Scientist: The target is an HPr domain-containing protein from Cupriavidus, possibly just one domain of it: MSSPHGLQGRRATRLTTTASQFECNIQLSSNDCAADAKNVSEVMRLSARAGLRLRIQASGPDESVALRVICALLTD

The starting binder is a 116-residue nanobody: QLQLVESGGGLVQAGGSLRLSCTASGSAEIMGWFRQGPGKEREFVAVIYVSSGKTYYVDSVKGRFTISRDNAKNTLYLQMNSLKSEDTAVYYCAASTPSNPGGFYWGKGTRVTVSS

Predicted structure:
């Protein structure tokens, strides 16, 4: 988890709302857990089990901008 | 190193308008605006692909804010209309290049205060 507060509550909603603005598929993963970045319930479950590192993968027509924007939110 | 200089911030009444500008020292692939309100985490506002002009906005500003770019002046704009108190923040210009694919270069920010 790159943020000391994790991906809970409003932070999860902010991430999901931002991710939903992009057409590509966006996946967050940590250890053996994964979440669709556009699904707030999955993001919250990942946050409850998050390890030391959070991996972001984006695939689709706008993957480059989506990855950069999402990374900017997570590296705060 | 890409350098970004923002301007156009200030104090404005709710319902009013303001236009932010950002001049870049060189070419960018993606440019955009983020903001950080008092006591809050940085949030995404808008971004534009420089080559195609395709834009993306956070839902809370759709219909009120417009991102645009003047390629000849290498200048990014954010037109902010129907401003609300929750738009109060320091607004940061951001840009990325192909040589820095995982991050943004950041400006120093320009303060926008929306009074009721």

What does the site look like?

Colleague: Every structure here, like every gain, loss or tie, is computed rather than measured. Numbering runs sequentially along each chain, without an antibody scheme.

The site is largely helical. Target residues V65, V69, A72 and L73 form a hydrophobic surface covered by binder residues including F34, V47 and F104. Beside it, target R68 meets binder E29, I30, S96, P101 and F104. Target loop residues F22, E23 and D62 lie near binder K54 and Y56. Each mutant is compared with the best design so far, the parent sequence.

Scientist: What does G102→L in the binder do to binding?

Colleague: It is predicted to strengthen binding. Glycine only grazes target C71, whereas leucine packs against it, probably adding buried hydrophobic surface. This mutant becomes the parent sequence.

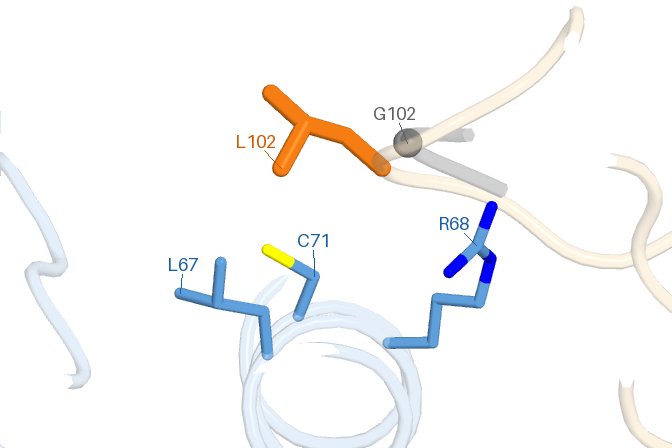
G102→L near target L67, R68 and C71, with the old residue gray, the new side chain orange and target residues blue. Throughout, dashed lines are the polar contacts of just the one model drawn; the text follows the consensus of the predictions, so the two can differ.

Scientist: Is S96→R bad news for binding?

Colleague: Yes, very bad news in the prediction. Serine lies against target R68 and hydrogen-bonds to it. With arginine, the binder cannot be placed reliably, so the new contacts are unknown. Repulsion between neighboring positive charges is a plausible cause.

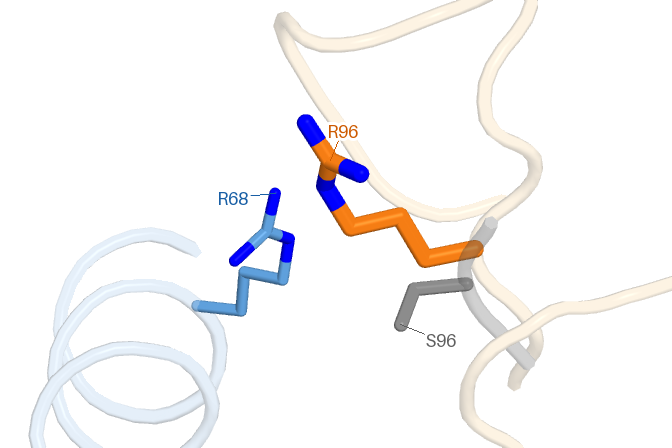
S96→R beside target R68.

Scientist: With F104→Y, is binding tightened or loosened?

Colleague: Greatly loosened, by the look of the model. Phenylalanine rests on target R68, V69 and A72, while the tyrosine mutant has no dependable binding arrangement. This largely nonpolar spot may offer the added hydroxyl neither room nor a partner.

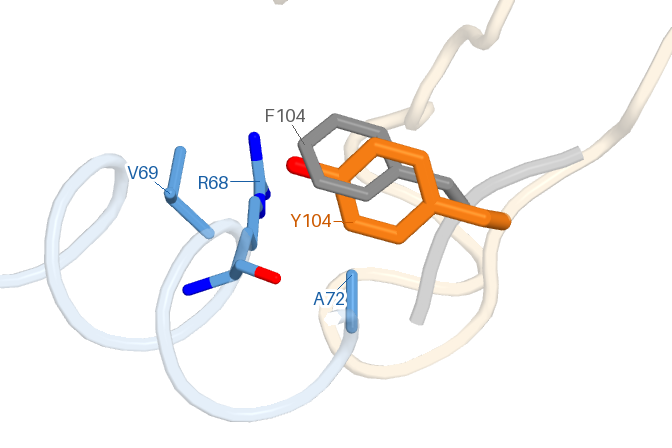
F104→Y with target R68, V69 and A72.

Scientist: Classify S96→R + P101→G as affinity-enhancing, affinity-reducing or neutral.

Colleague: Strongly affinity-reducing, as computed. In the parent sequence, binder S96 and the backbone of P101 hydrogen-bond to target R68. The mutant's placement is too uncertain to describe. Glycine may make the loop floppier, but S96→R is already very damaging alone.

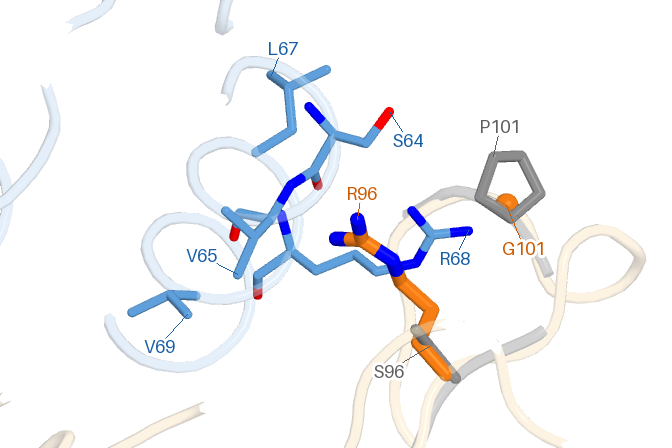
S96→R + P101→G, laid onto the parent sequence's pose, near target V65, R68 and V69.

Scientist: Evaluate Y49→F: better binder, worse binder or equivalent?

Colleague: A worse predicted binder. Tyrosine sits against target V65 and hydrogen-bonds to its backbone. Phenylalanine, lacking the hydroxyl, merely brushes target S64. Binder F104 also loses target V69, and the backbone of binder T97 loses a hydrogen bond to target R68. A polar tip may help seat this side chain.

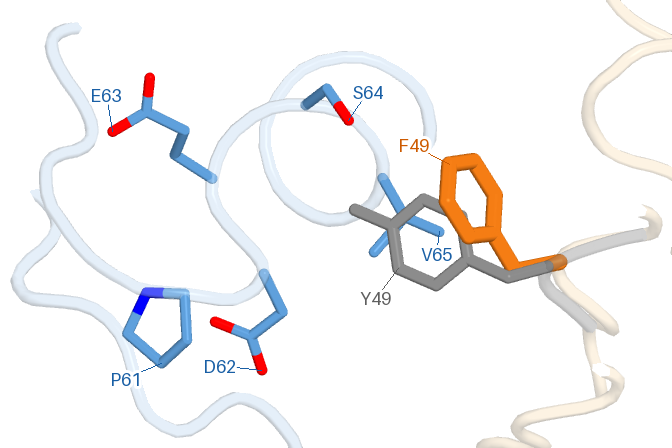
Y49→F beside target residues P61 through V65.

Scientist: Does Y56→R help or hurt?

Colleague: It hurts predicted binding. Tyrosine packs against target F22, D62 and V65. Arginine keeps F22 and forms salt bridges with target E23 and D62, while binder E41 gains one with target R14. However, position 56 leaves V65, and the T97 bond to target R68 goes again. Charge pairing may not repay the cost of stripping water from these groups.

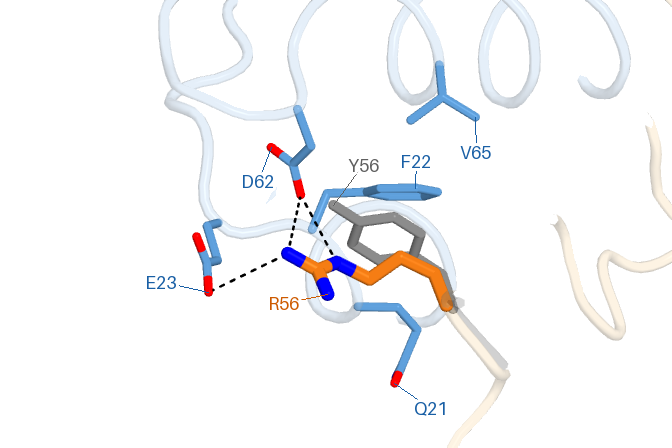
Y56→R with target F22, E23, D62 and V65.

Scientist: What does S96→D + N100→P do to binding?

Colleague: Nothing notable; predicted binding holds about steady, and the parent sequence stays. Aspartate remains against target R68 without serine's hydrogen bond, and proline gives up asparagine's faint contact with it. R68 gains hydrogen bonds with binder T97 and the G103 backbone, plus packing with L102, but loses binder E29 and I30. The exchanges seem to cancel.

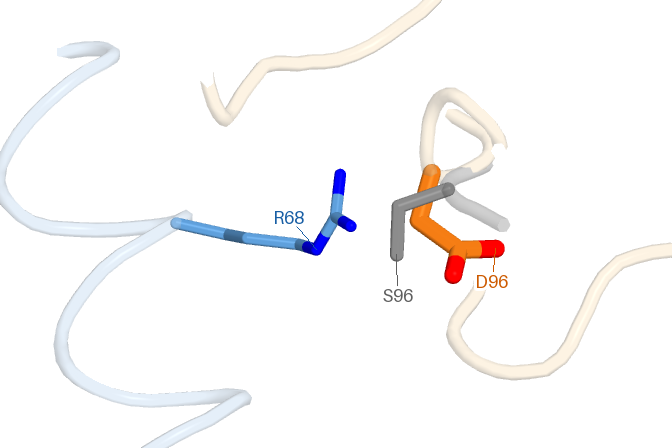
S96→D beside target R68.

Scientist: Is S96→P + G103→R bad news?

Colleague: Yes, modelled binding is much weaker. Proline lacks serine's hydrogen bond and scarcely reaches target R68. Position 103 trades a glancing contact with R68 for one with target M1. Binder F44 loses target F22, and T97 loses its backbone bond to R68. Either change could be distorting the loop.

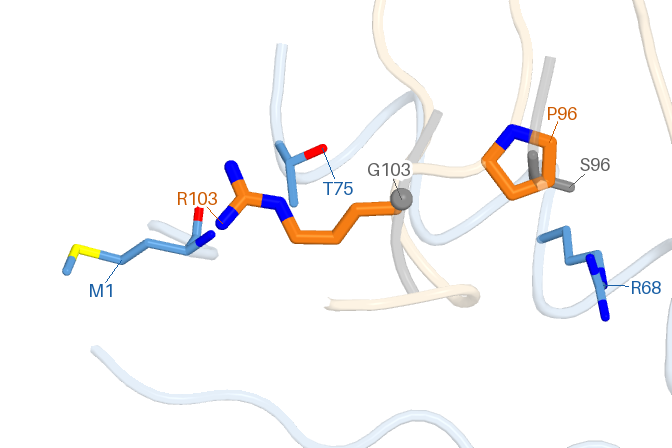
S96→P + G103→R, with the old binder laid onto the new pose, near target M1, R68 and T75.

Scientist: Does V47→L tighten or loosen binding?

Colleague: It loosens it sharply, going by the prediction. Valine in the parent sequence touches target V65, and leucine reaches V69 too. Yet binder F44 loses target F22, while binder E41 and R42 lose contacts with target R14. The larger side chain may push its neighbors off the surface.

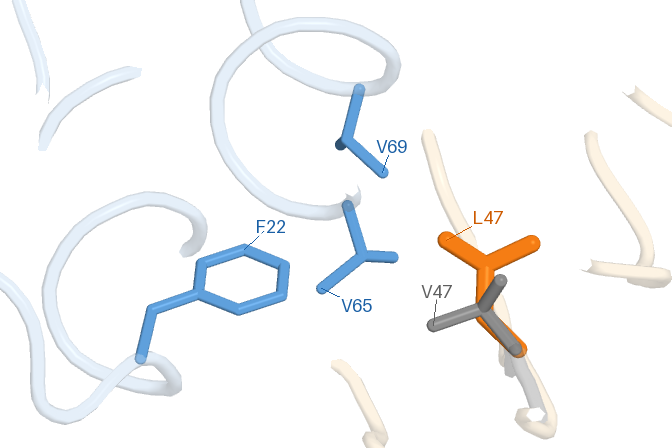
V47→L with target F22, V65 and V69.

Scientist: How would you classify L102→R + F104→N for affinity?

Colleague: Strongly affinity-reducing, according to the model. Leucine covers target C71, and phenylalanine covers target R68, V69 and A72. With both made polar, no trustworthy complex emerges. Lost hydrophobic packing is the likely reason, though the blame cannot be divided.

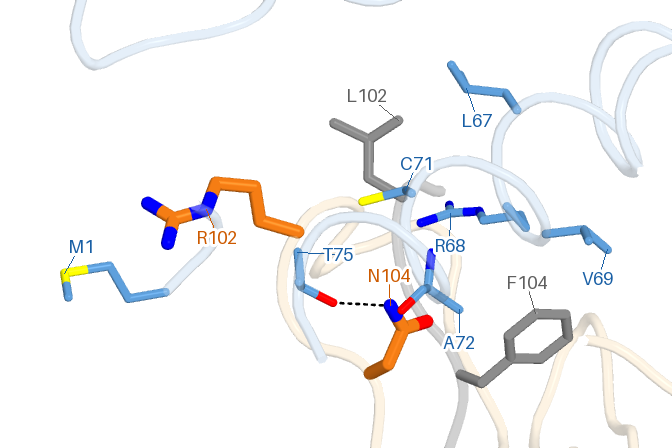
L102→R + F104→N near target R68, V69, C71 and A72.

Scientist: Is V47→I a better binder, a worse one or equivalent?

Colleague: A worse one, as predicted. Like leucine, isoleucine adds target V69 to valine's V65 contact. Binder E41 gains a salt bridge with target R14, but binder F44 loses F22 and T97 loses its backbone bond to R68. Even with valine's branching preserved, an extra carbon seems to be too much.

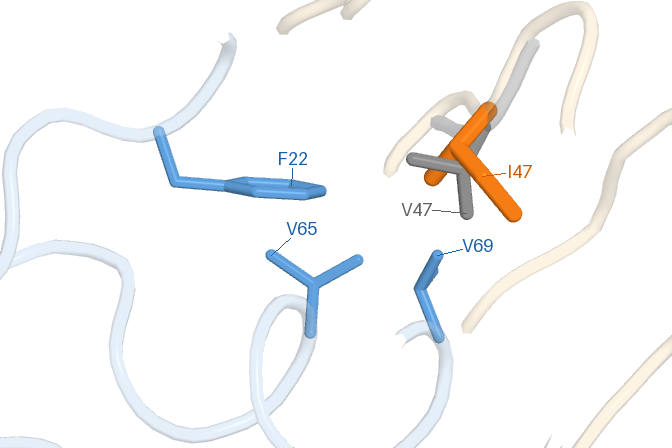
V47→I with target F22, V65 and V69.

Scientist: Does Y49→E + S96→Y help or hurt?

Colleague: It helps predicted binding, and both changes enter the parent sequence. Glutamate stays against target V65 and tyrosine against target R68, each without its predecessor's hydrogen bond. Binder V47 shifts from target V65 to V69, binder E29 loses its salt bridge to R68, and F44 loses target F22. These contacts don't explain the gain well. An aromatic ring can pair favorably with arginine, but neither change is isolated here.

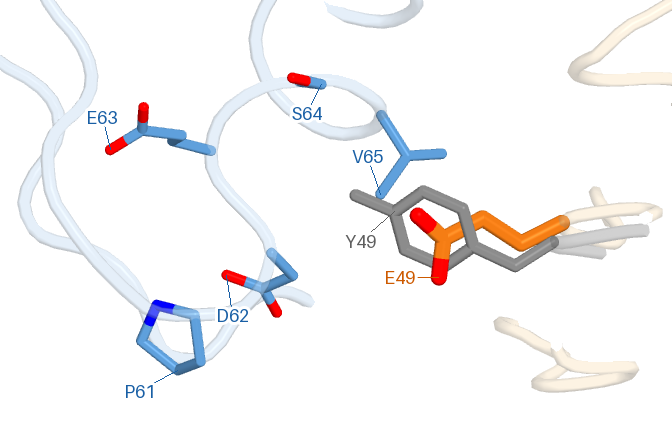
Y49→E beside target residues P61 through V65.

Scientist: What does Y56→R + Y96→H do to binding?

Colleague: It weakens computed binding greatly. Arginine again keeps target F22 and trades packing on D62 and V65 for salt bridges with E23 and D62. Histidine, like tyrosine, lies against target R68 and adds a hydrogen bond, while binder V47 regains V65. The added polar bonds apparently don't replace what the tyrosines supply. Since Y56→R also fares poorly alone, histidine's share is unclear.

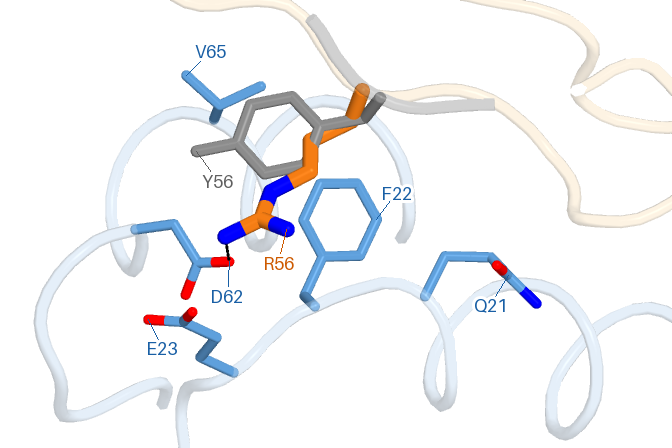
Y56→R near target Q21, F22, E23, D62 and V65.

Scientist: Is Y96→W bad news for binding?

Colleague: No, neither good nor bad in the prediction. Tryptophan rests against target R68 as tyrosine does, suggesting that the larger ring fits but adds little. The parent sequence keeps Y96.

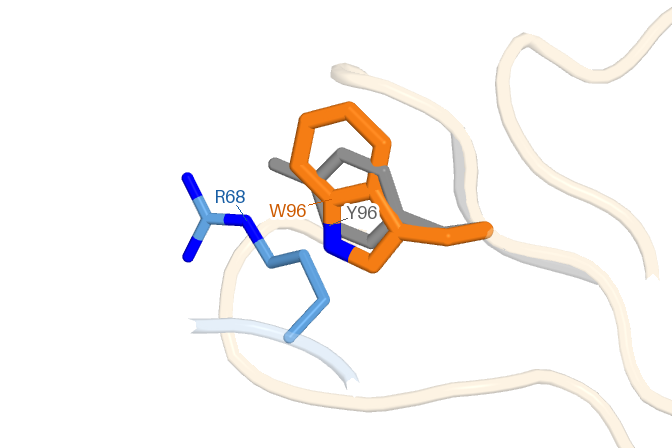
Y96→W beside target R68.

Scientist: With Y56→T, is binding tightened or loosened?

Colleague: Tightened, by the look of the model, so T56 joins the parent sequence. Threonine keeps target F22, gives up D62 and V65, and picks up Q21, which binder F44 releases. Binder V47 now reaches target F22 and V65. A smaller, uncharged residue may let the hydrophobic center settle closer.

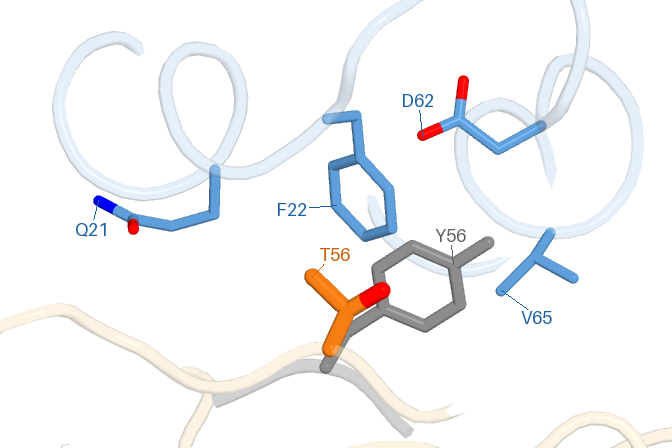
Y56→T with target Q21, F22, D62 and V65.

Scientist: Classify T56→E: affinity-enhancing, affinity-reducing or neutral?

Colleague: Affinity-reducing, by a wide predicted margin. Threonine nestles against target Q21 and F22, whereas the glutamate mutant has no convincing placement. Its negative charge is probably repelled by target E23 and D62.

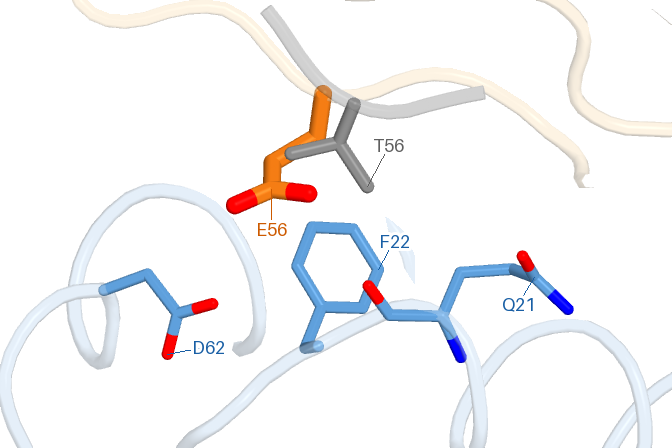
T56→E with target Q21, F22 and D62.

Scientist: Which design comes out best overall?

Colleague: The one carrying Y49→E + Y56→T + S96→Y + G102→L. It is predicted to bind far better than the starting nanobody, with a confidently modelled interface: QLQLVESGGGLVQAGGSLRLSCTASGSAEIMGWFRQGPGKEREFVAVIEVSSGKTTYVDSVKGRFTISRDNAKNTLYLQMNSLKSEDTAVYYCAAYTPSNPLGFYWGKGTRVTVSS

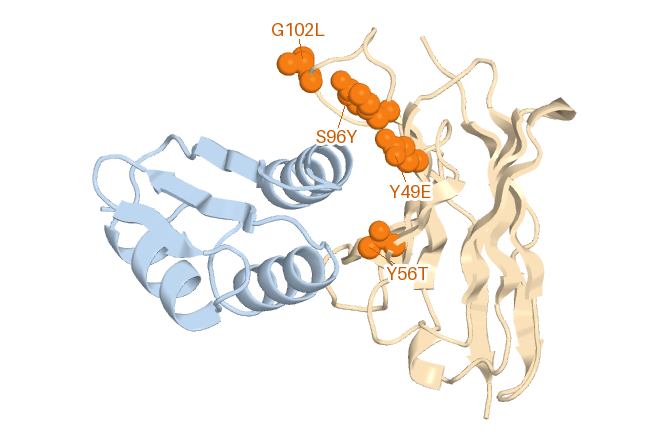
The final complex, with the target pale blue, the binder pale orange and side chains that differ from the start as orange spheres.

Scientist: So what does this target want from a binder?

Colleague: The predictions favor closely fitted hydrophobic cover over target V65, V69, A72 and L73, supplied by binder I30, F34, F44, V47, F104 and W106. They prefer valine at 47, phenylalanine at 104 and leucine at 102. Facing target R68, tyrosine and tryptophan do about equally well at 96, and Y96 also hydrogen-bonds to it in the final model. The gain with Y96 is seen only alongside E49. Beside target Q21 and F22, small, neutral threonine is favored at 56.

Around that center, binder E41 and K54 form salt bridges with target R11 and E23, and binder D59 and K62 hydrogen-bond to target Q21, though no mutant tests these positions.

The predictions disfavor extra bulk at 47, phenylalanine at 49, either charge at 56, arginine at 96 and added polarity at 104. They also caution against judging a change by its own new contacts, because it can cost contacts elsewhere in the interface.